A nanobody against the ribonuclease VapC

The target is the bacterial ribonuclease VapC: MIVVDTSVWIDWFQNKSTPQVTTLDDIGDLTDVLIGDIILLEILQGERSDKLAAAIHSRLKRFGFVPMLTPELAVKAAANYRKLRGLGKTVRKTADLIIGTYCIEHGHKLLQNDRDFQPMADHLGLQLA

The starting design is a nanobody: QVQLVESGGGSVQAGGSLRLSCAASGSTSKIHLFGWFRQAPGKEREGVAALNKFLDVTYYADSVKGRFTVSLDNAKNTVYLQMNSLKPEDTALYYCAAALEYRGEEFSPEQYDYWGQGTQVTVSA

A model of the two together, with the target as the first chain:
């Protein structure tokens, strides 16, 4: 499965020409694409009106929605943070740590345009799409 | 790459109606946003209506809400502005505009990549 990060979704709605938007557009089976609840929150909180948020939410319903944070995942994410700190690395955003840990634990690839994920790819086995 | 040609302008009495058309040609499948702007003499160009083609969402300036309707005929690549209950203050040169990206500024001229030459609307008392 492929988890698509918030910034790629925003670029997709804006019709920006980026490699990540091209990769997303080229996915033939939409059931391969997952939207985490934290990612959905970040997409919708950025909209200036209820009307726009509803239109975007409606457009996204064709993809799979998944909850990302559980107590079990939180323990693993915290351990991942400490492991990276011991290597002199950090993930700056808690949301990114959760997203990256979710992808590692479920064997999902992450489609992203955010270097905050790079330490997790380099050291924790996060697979980038 | 995209050409826009407006038509349908003219003179009407206050309370009347006009329908403006904007025929798009060229790389029209890439158009993400259409906009309608107007410019009265001595005033800045202002946005009046817009249509986000991807989300199927319409936007209206407060001064025209309930009176103007923007719509799109995909088969003809033509966007329309139906103007009802026209007032003398609606007198302006009306422009059609198109954008390949939507950056959240539907009423800003800087949002748009392509412009028509304009069609005059005159509303007499």
């Amino acid at each position: 499965m492929i988890v698509v990060d918030t910034s790629v979704w925003i670029d997709w709605f804006q019709n920006k020409s980026t490699p990540q938007v091209t990769t997303l557009d080229d996915i033939g089976d939409l059931t391969d694409v997952l939207i985490g609840d934290i990612i959905l929150l970040e997409i919708l909180q950025g909209e200036r009106s209820d009307k726009l948020a509803a239109a975007i939410h409606s457009r996204l319903k064709r993809f799979g929605f998944v909850p990302m944070l559980t107590p079990e995942l939180a323990v693993k994410a915290a351990a991942n943070y400490r492991k990276l700190r011991g290597l002199g690395k950090t993930v700056r955003k808690t949301a990114d740590l959760i997203i990256g840990t979710y992808c590692i634990e479920h064997g999902h690839k992450l489609l992203q345009n955010d270097r905050d994920f790079q330490p997790m790819a380099d050291h924790l086995g996060l697979q980038l799409a | 790459q995209v050409q826009l040609v407006e038509s349908g302008g003219g003179s009407v009495q206050a309370g009347g109606s006009l329908r403006l058309s904007c025929a798009a040609s060229g790389s029209t499948s890439k158009i993400h946003l259409f906009g309608w702007f107007r410019q009265a003499p001595g005033k800045e160009r202002e946005g009046v209506a817009a249509l986000n083609k991807f989300l199927d969402v319409t936007y209206y300036a407060d001064s025209v809400k309930g009176r103007f309707t923007v719509s799109l005929d995909n088969a003809k690549n033509t966007v329309y502005l139906q103007m009802n209950s026209l007032k003398p203050e609606d007198t302006a040169l009306y422009y059609c505009a198109a954008a390949l990206e939507y950056r959240g500024e539907e009423f800003s001229p800087e949002q748009y990549d392509y412009w028509g030459q304009g069609t005059q609307v005159t509303v007499s008392a």

Residues are numbered sequentially along each chain, not by an antibody scheme. Every structure and effect here is predicted, and none rests on a binding measurement.

The nanobody sits against two helical segments of the target and the adjoining loops. In CDR2, F54 rests on target W12, F13 and R59, and L55 on target F13, A55 and I56, while V57 and Y59 touch target K51 and L52 respectively. In CDR1, H32 lies against target N15 and hydrogen-bonds to the backbone of target F13. CDR3 runs past target Q14, N15 and K16, and its E106 forms a salt bridge with target R48. Each candidate carries one or two swaps in the binder and is compared with the incumbent, the best design so far.

Within the binder, the F54L swap sharply decreases predicted affinity. The phenylalanine lies against target W12, F13 and R59, whereas the leucine candidate has no reliable pose. Leucine is hydrophobic too, so the result suggests that this site needs the broad, flat face of a ring.

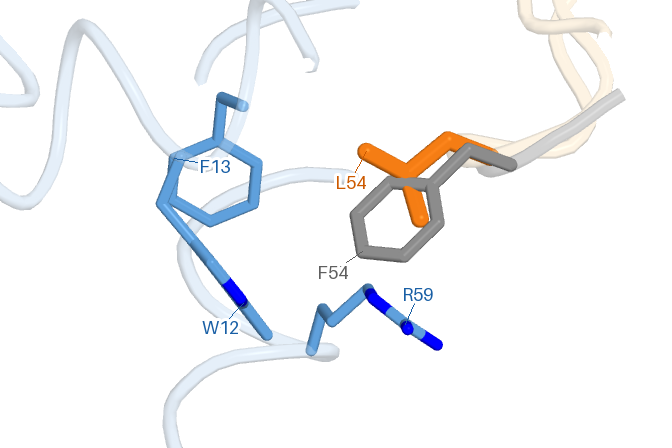
F54L beside target W12, F13 and R59, with the old side chain gray, the new one orange and target residues blue. Each close-up shows one of several predicted models, with close polar atoms joined by dashes; the description keeps to bonds found in a majority of the models.

Computationally, the binder carrying L100M binds comparably to the incumbent. This CDR3 residue hydrogen-bonds to target N15 through its backbone, which methionine does equally well. Binder V57 picks up a contact with target L52, to no evident benefit, and leucine stays.

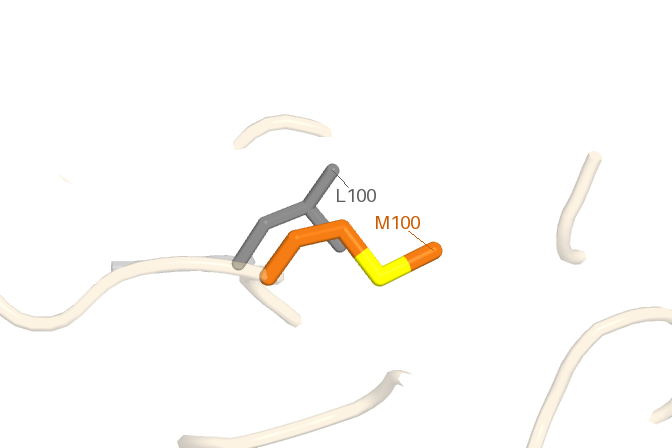
L100M, with no target residue near enough to be drawn.

The V57F variant is predicted to engage the target more strongly than the incumbent does. Valine touches only target K51, while phenylalanine reaches both K51 and L52. The larger side chain probably covers more of the nonpolar surface formed by the leucine and the lysine's hydrocarbon stem. This candidate becomes the incumbent.

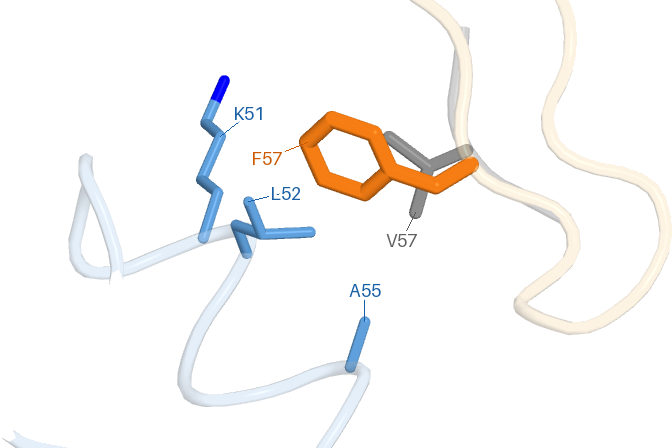
V57F with target K51, L52 and A55.

Given H32L/G104D, the model expects improved binding. Leucine gives up the histidine's hydrogen bond to target F13 but lies against both Q14 and N15. Position 104, in CDR3, makes no lasting contact as glycine or aspartate. Elsewhere, the backbones of binder K30 and F54 gain hydrogen bonds to target N15 and R59, and F57 reaches target A55. Binder E101 stops packing against target K16, and Y102 loses a hydrogen bond to target R48. The interface seems to resettle, and neither swap can be credited alone. Both are carried forward.

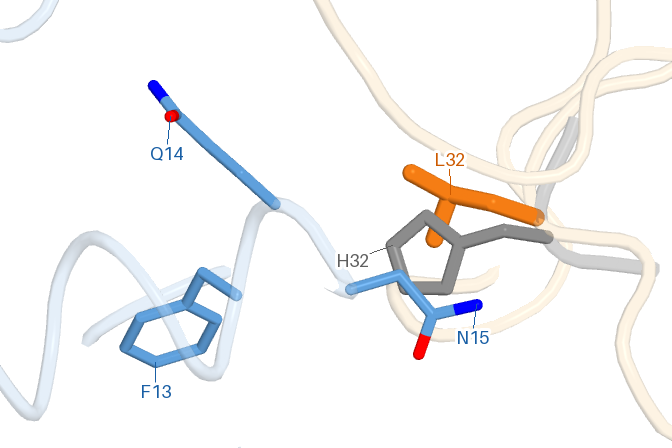
H32L with target F13, Q14 and N15.

For variant F54Y/Y102V, predicted affinity falls far below the incumbent's. Tyrosine at 54 keeps target W12 and F13 and the backbone bond to R59, but no longer packs against that arginine. Valine at 102 preserves the tyrosine's contacts with target Q14 and K16. The added hydroxyl at 54 may fit poorly, but so small a change in contacts hardly explains the loss, and either swap could be responsible.

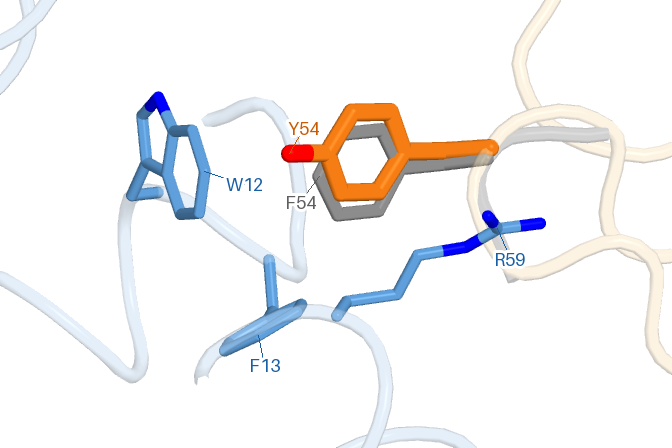
F54Y with target W12, F13 and R59.

The L55I swap leaves the binder's predicted affinity about where it was. Both isomers lie on target F13 and I56, and isoleucine also touches R59. This hydrophobic patch apparently accepts either branching pattern, and the incumbent keeps its leucine.

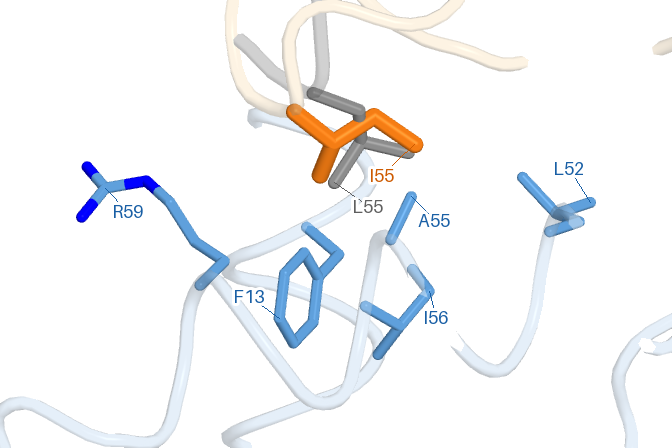
L55I among target F13, L52, A55, I56 and R59.

In the computation, the binder carrying Y102R/E106D compares very unfavorably with the incumbent. Arginine keeps the backbone pairing with target Q14 and forms a salt bridge with target E47, but loses the packing on Q14 and the backbone bond to K16. Aspartate at 106, one carbon shorter than glutamate, no longer bridges to target R48. Binder E101, which in the incumbent touches target N15 and forms a salt bridge with K16, loses both contacts. The new ion pair seems a poor exchange for those lost.

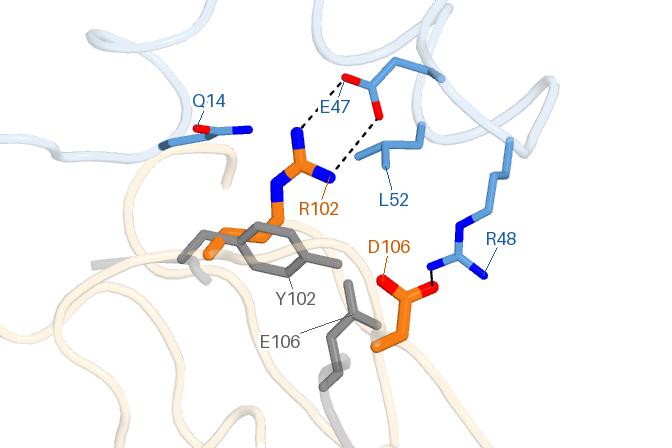
Y102R/E106D with target Q14, E47, R48 and L52.

The L32S/F57Y variant is expected to engage the target far less strongly than the incumbent. Serine retains target N15 but not Q14, and tyrosine retains K51 and L52 but not A55. In CDR3, E101 trades its N15 contact and K16 salt bridge for simple packing on K16, while Y102 trades packing on target Q14 for a hydrogen bond to R48. Both swaps make a nonpolar contact more polar, a plausible cost, though their shares cannot be separated.

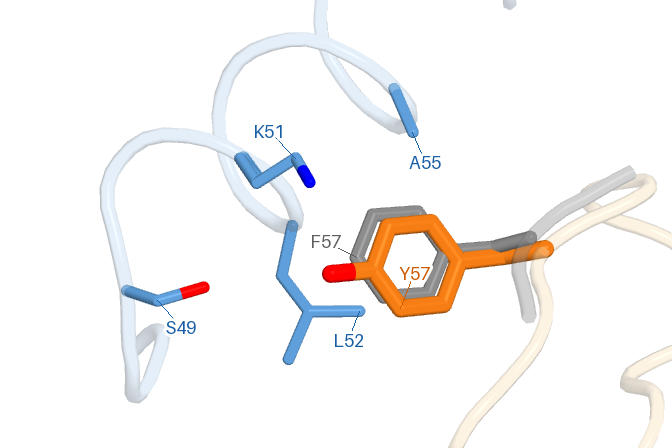
F57Y with target S49, K51, L52 and A55.

With L55F/Y59L, the model expects greatly diminished binding and finds no dependable pose. In the incumbent, L55 sits on target F13 and I56, while Y59 only grazes target R48 and L52. A ring at 55 may be too bulky for a site that accepts leucine and isoleucine, although the loss of the tyrosine could also matter.

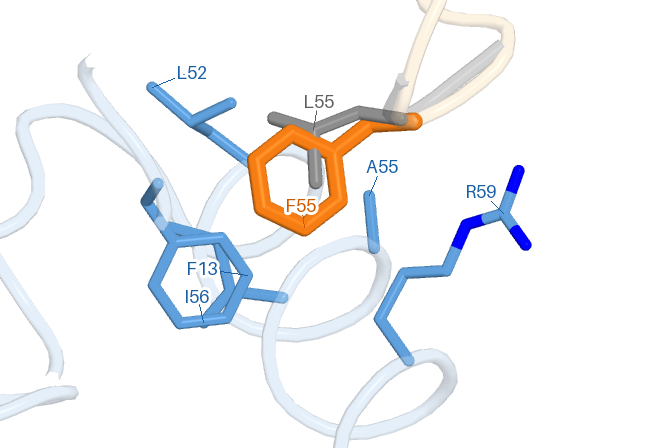
L55F, laid onto the incumbent's pose, with target F13, L52, A55, I56 and R59.

Variant Y102T has lower predicted affinity than the incumbent. Threonine keeps the backbone pairing and packing with target Q14, but the backbone bond to target K16 disappears. So do the salt bridge from binder E101 to K16 and the contact of F57 with target A55. A looser hold on the lysine is a possible cause, and the candidate is set aside.

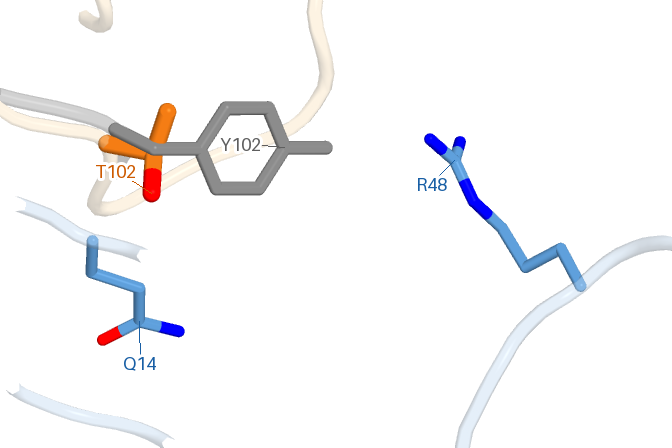
Y102T with target Q14 and R48.

Within the binder, the Y102T/R103D pair increases predicted affinity. Arginine at 103 only brushes target K16, a like charge, whereas aspartate forms a salt bridge with it. T102 now retains all the tyrosine's contacts, including the backbone bond to K16. Binder D104 gains a hydrogen bond to target Q14 and a backbone bond to R48, though F57 again loses target A55. Since Y102T alone is unfavorable, the gain in this setting traces to R103D, probably because attraction replaces repulsion. Both swaps pass into the new incumbent.

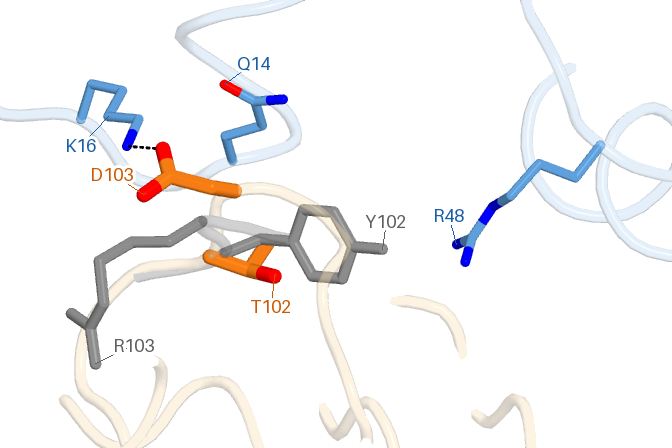
Y102T/R103D with target Q14, K16 and R48.

Computationally, the binder carrying L32I/E101D fares far worse than the incumbent. L32 lies on target Q14 and N15, and E101 touches N15 while bridging to K16, but the candidate has no trustworthy pose to compare with these. Both swaps conserve chemical character, which suggests that shape or reach matters at one or both positions.

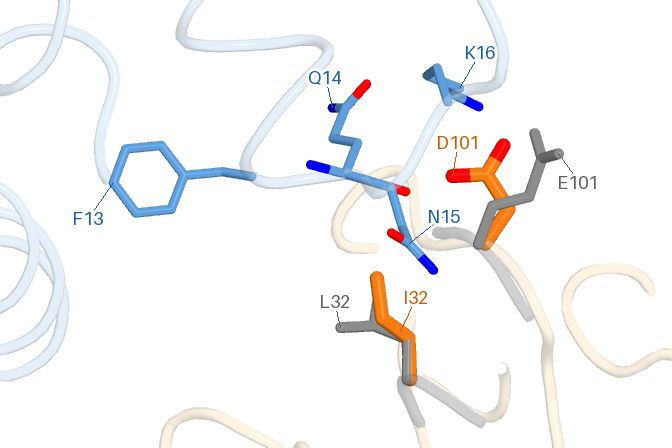
L32I/E101D, laid onto the incumbent's pose, with target F13, Q14, N15 and K16.

The E101A/D103L variant is modelled as engaging the target much more weakly than the incumbent. It removes both carboxylates that pair with target K16, and no convincing pose remains. Neither alanine nor leucine can balance the lysine's charge, which likely accounts for the loss.

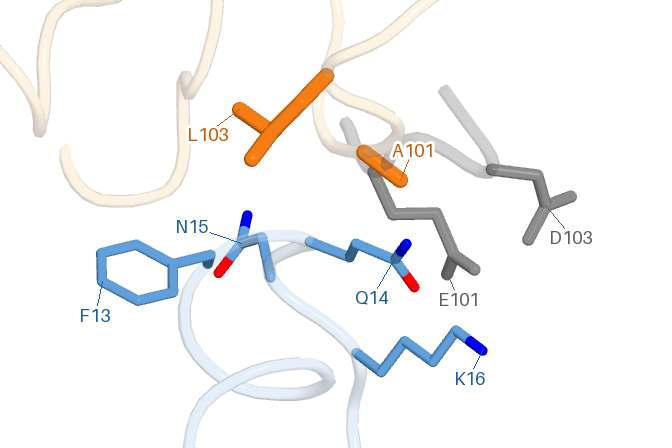
E101A/D103L with target F13, Q14, N15 and K16.

Given F54T/D104F, the model expects severely diminished binding and cannot place the binder with confidence. Threonine takes away the ring that covers target W12, F13 and R59. Phenylalanine at 104 cannot reproduce the aspartate's side-chain hydrogen bond to target Q14. Either change could be enough.

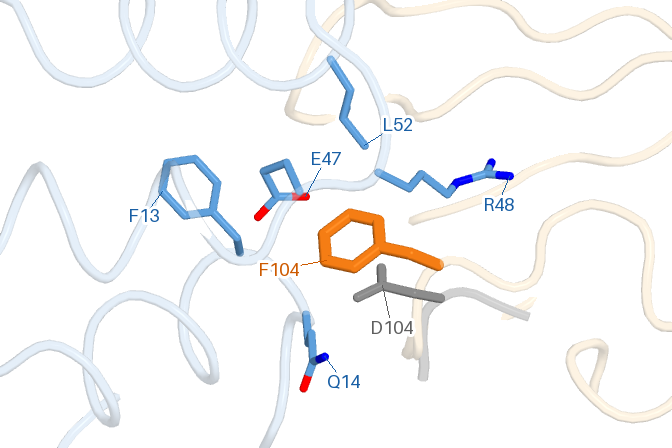
D104F with target F13, Q14, E47, R48 and L52.

For variant F54Q/E101L, predicted affinity drops steeply relative to the incumbent, and the pose is uncertain. Glutamine puts a polar amide where a ring met target W12 and F13, and leucine removes a salt bridge to target K16. Each appears mismatched to its surroundings, though neither is tested alone.

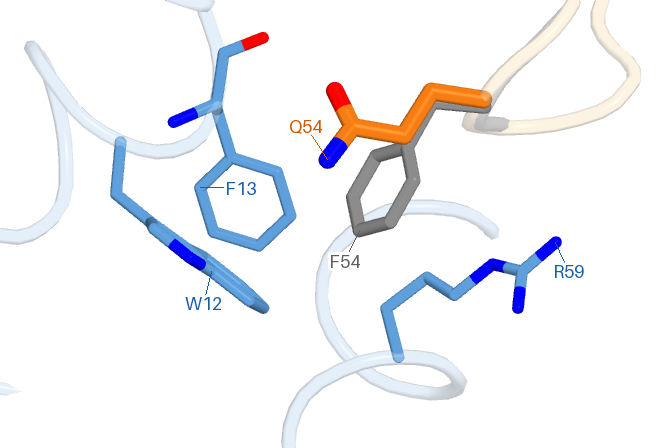
F54Q, laid onto the incumbent's pose, with target W12, F13 and R59.

The E101D/T102Y pair greatly decreases the binder's predicted affinity. Aspartate still bridges to target K16, but packs on that lysine instead of N15. Tyrosine keeps the backbone pairing with target Q14 and adds a hydrogen bond to R48, yet loses the packing on Q14 and the backbone bond to K16. Binder D104 also loses its backbone bond to target R48. Because tyrosine serves at 102 in earlier incumbents, the shorter acid may be displacing the loop, but this candidate does not isolate it.

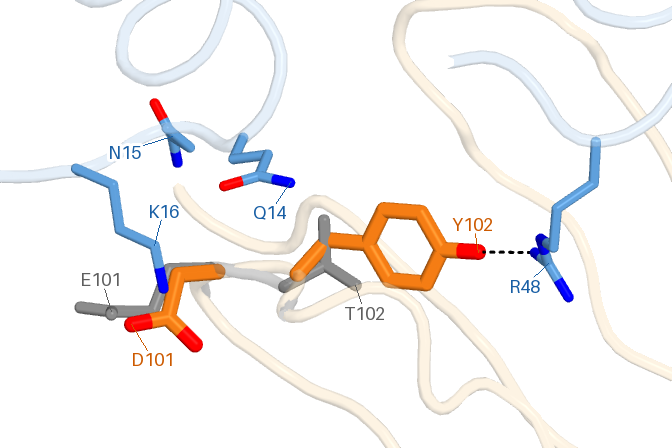
E101D/T102Y with target Q14, N15, K16 and R48.

The best design overall carries H32L/V57F/Y102T/R103D/G104D. It is predicted to bind far better than the starting design, with moderate confidence in the modelled interface.

Its sequence is: QVQLVESGGGSVQAGGSLRLSCAASGSTSKILLFGWFRQAPGKEREGVAALNKFLDFTYYADSVKGRFTVSLDNAKNTVYLQMNSLKPEDTALYYCAAALETDDEEFSPEQYDYWGQGTQVTVSA

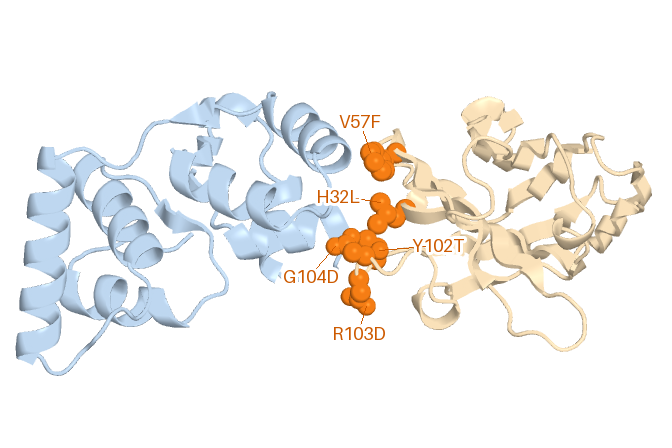
The final complex, with the target pale blue, the binder pale orange and the side chains that differ from the start as orange spheres.

Against this target, the predictions favor a hydrophobic CDR2 on the helices. They prefer phenylalanine at binder position 54 over target W12, F13 and R59, leucine or isoleucine at 55 against F13 and I56, and phenylalanine at 57 across K51 and L52. Leucine at 32 accompanies these, resting on target Q14 and N15.

In CDR3 they favor acidic side chains: binder E101 and D103 paired with target K16, D104 hydrogen-bonded to Q14, and E106 paired with R48. Positions 100 and 102 bond through their backbones. Leucine and methionine serve equally at 100, while threonine at 102 is favored only in company with D103. The predictions argue against replacing F54 or placing a positive charge beside target K16. With less certainty, since the evidence comes from paired swaps, they also disfavor shortening or neutralizing the acids, adding bulk at 55, and making 32 or 57 more polar.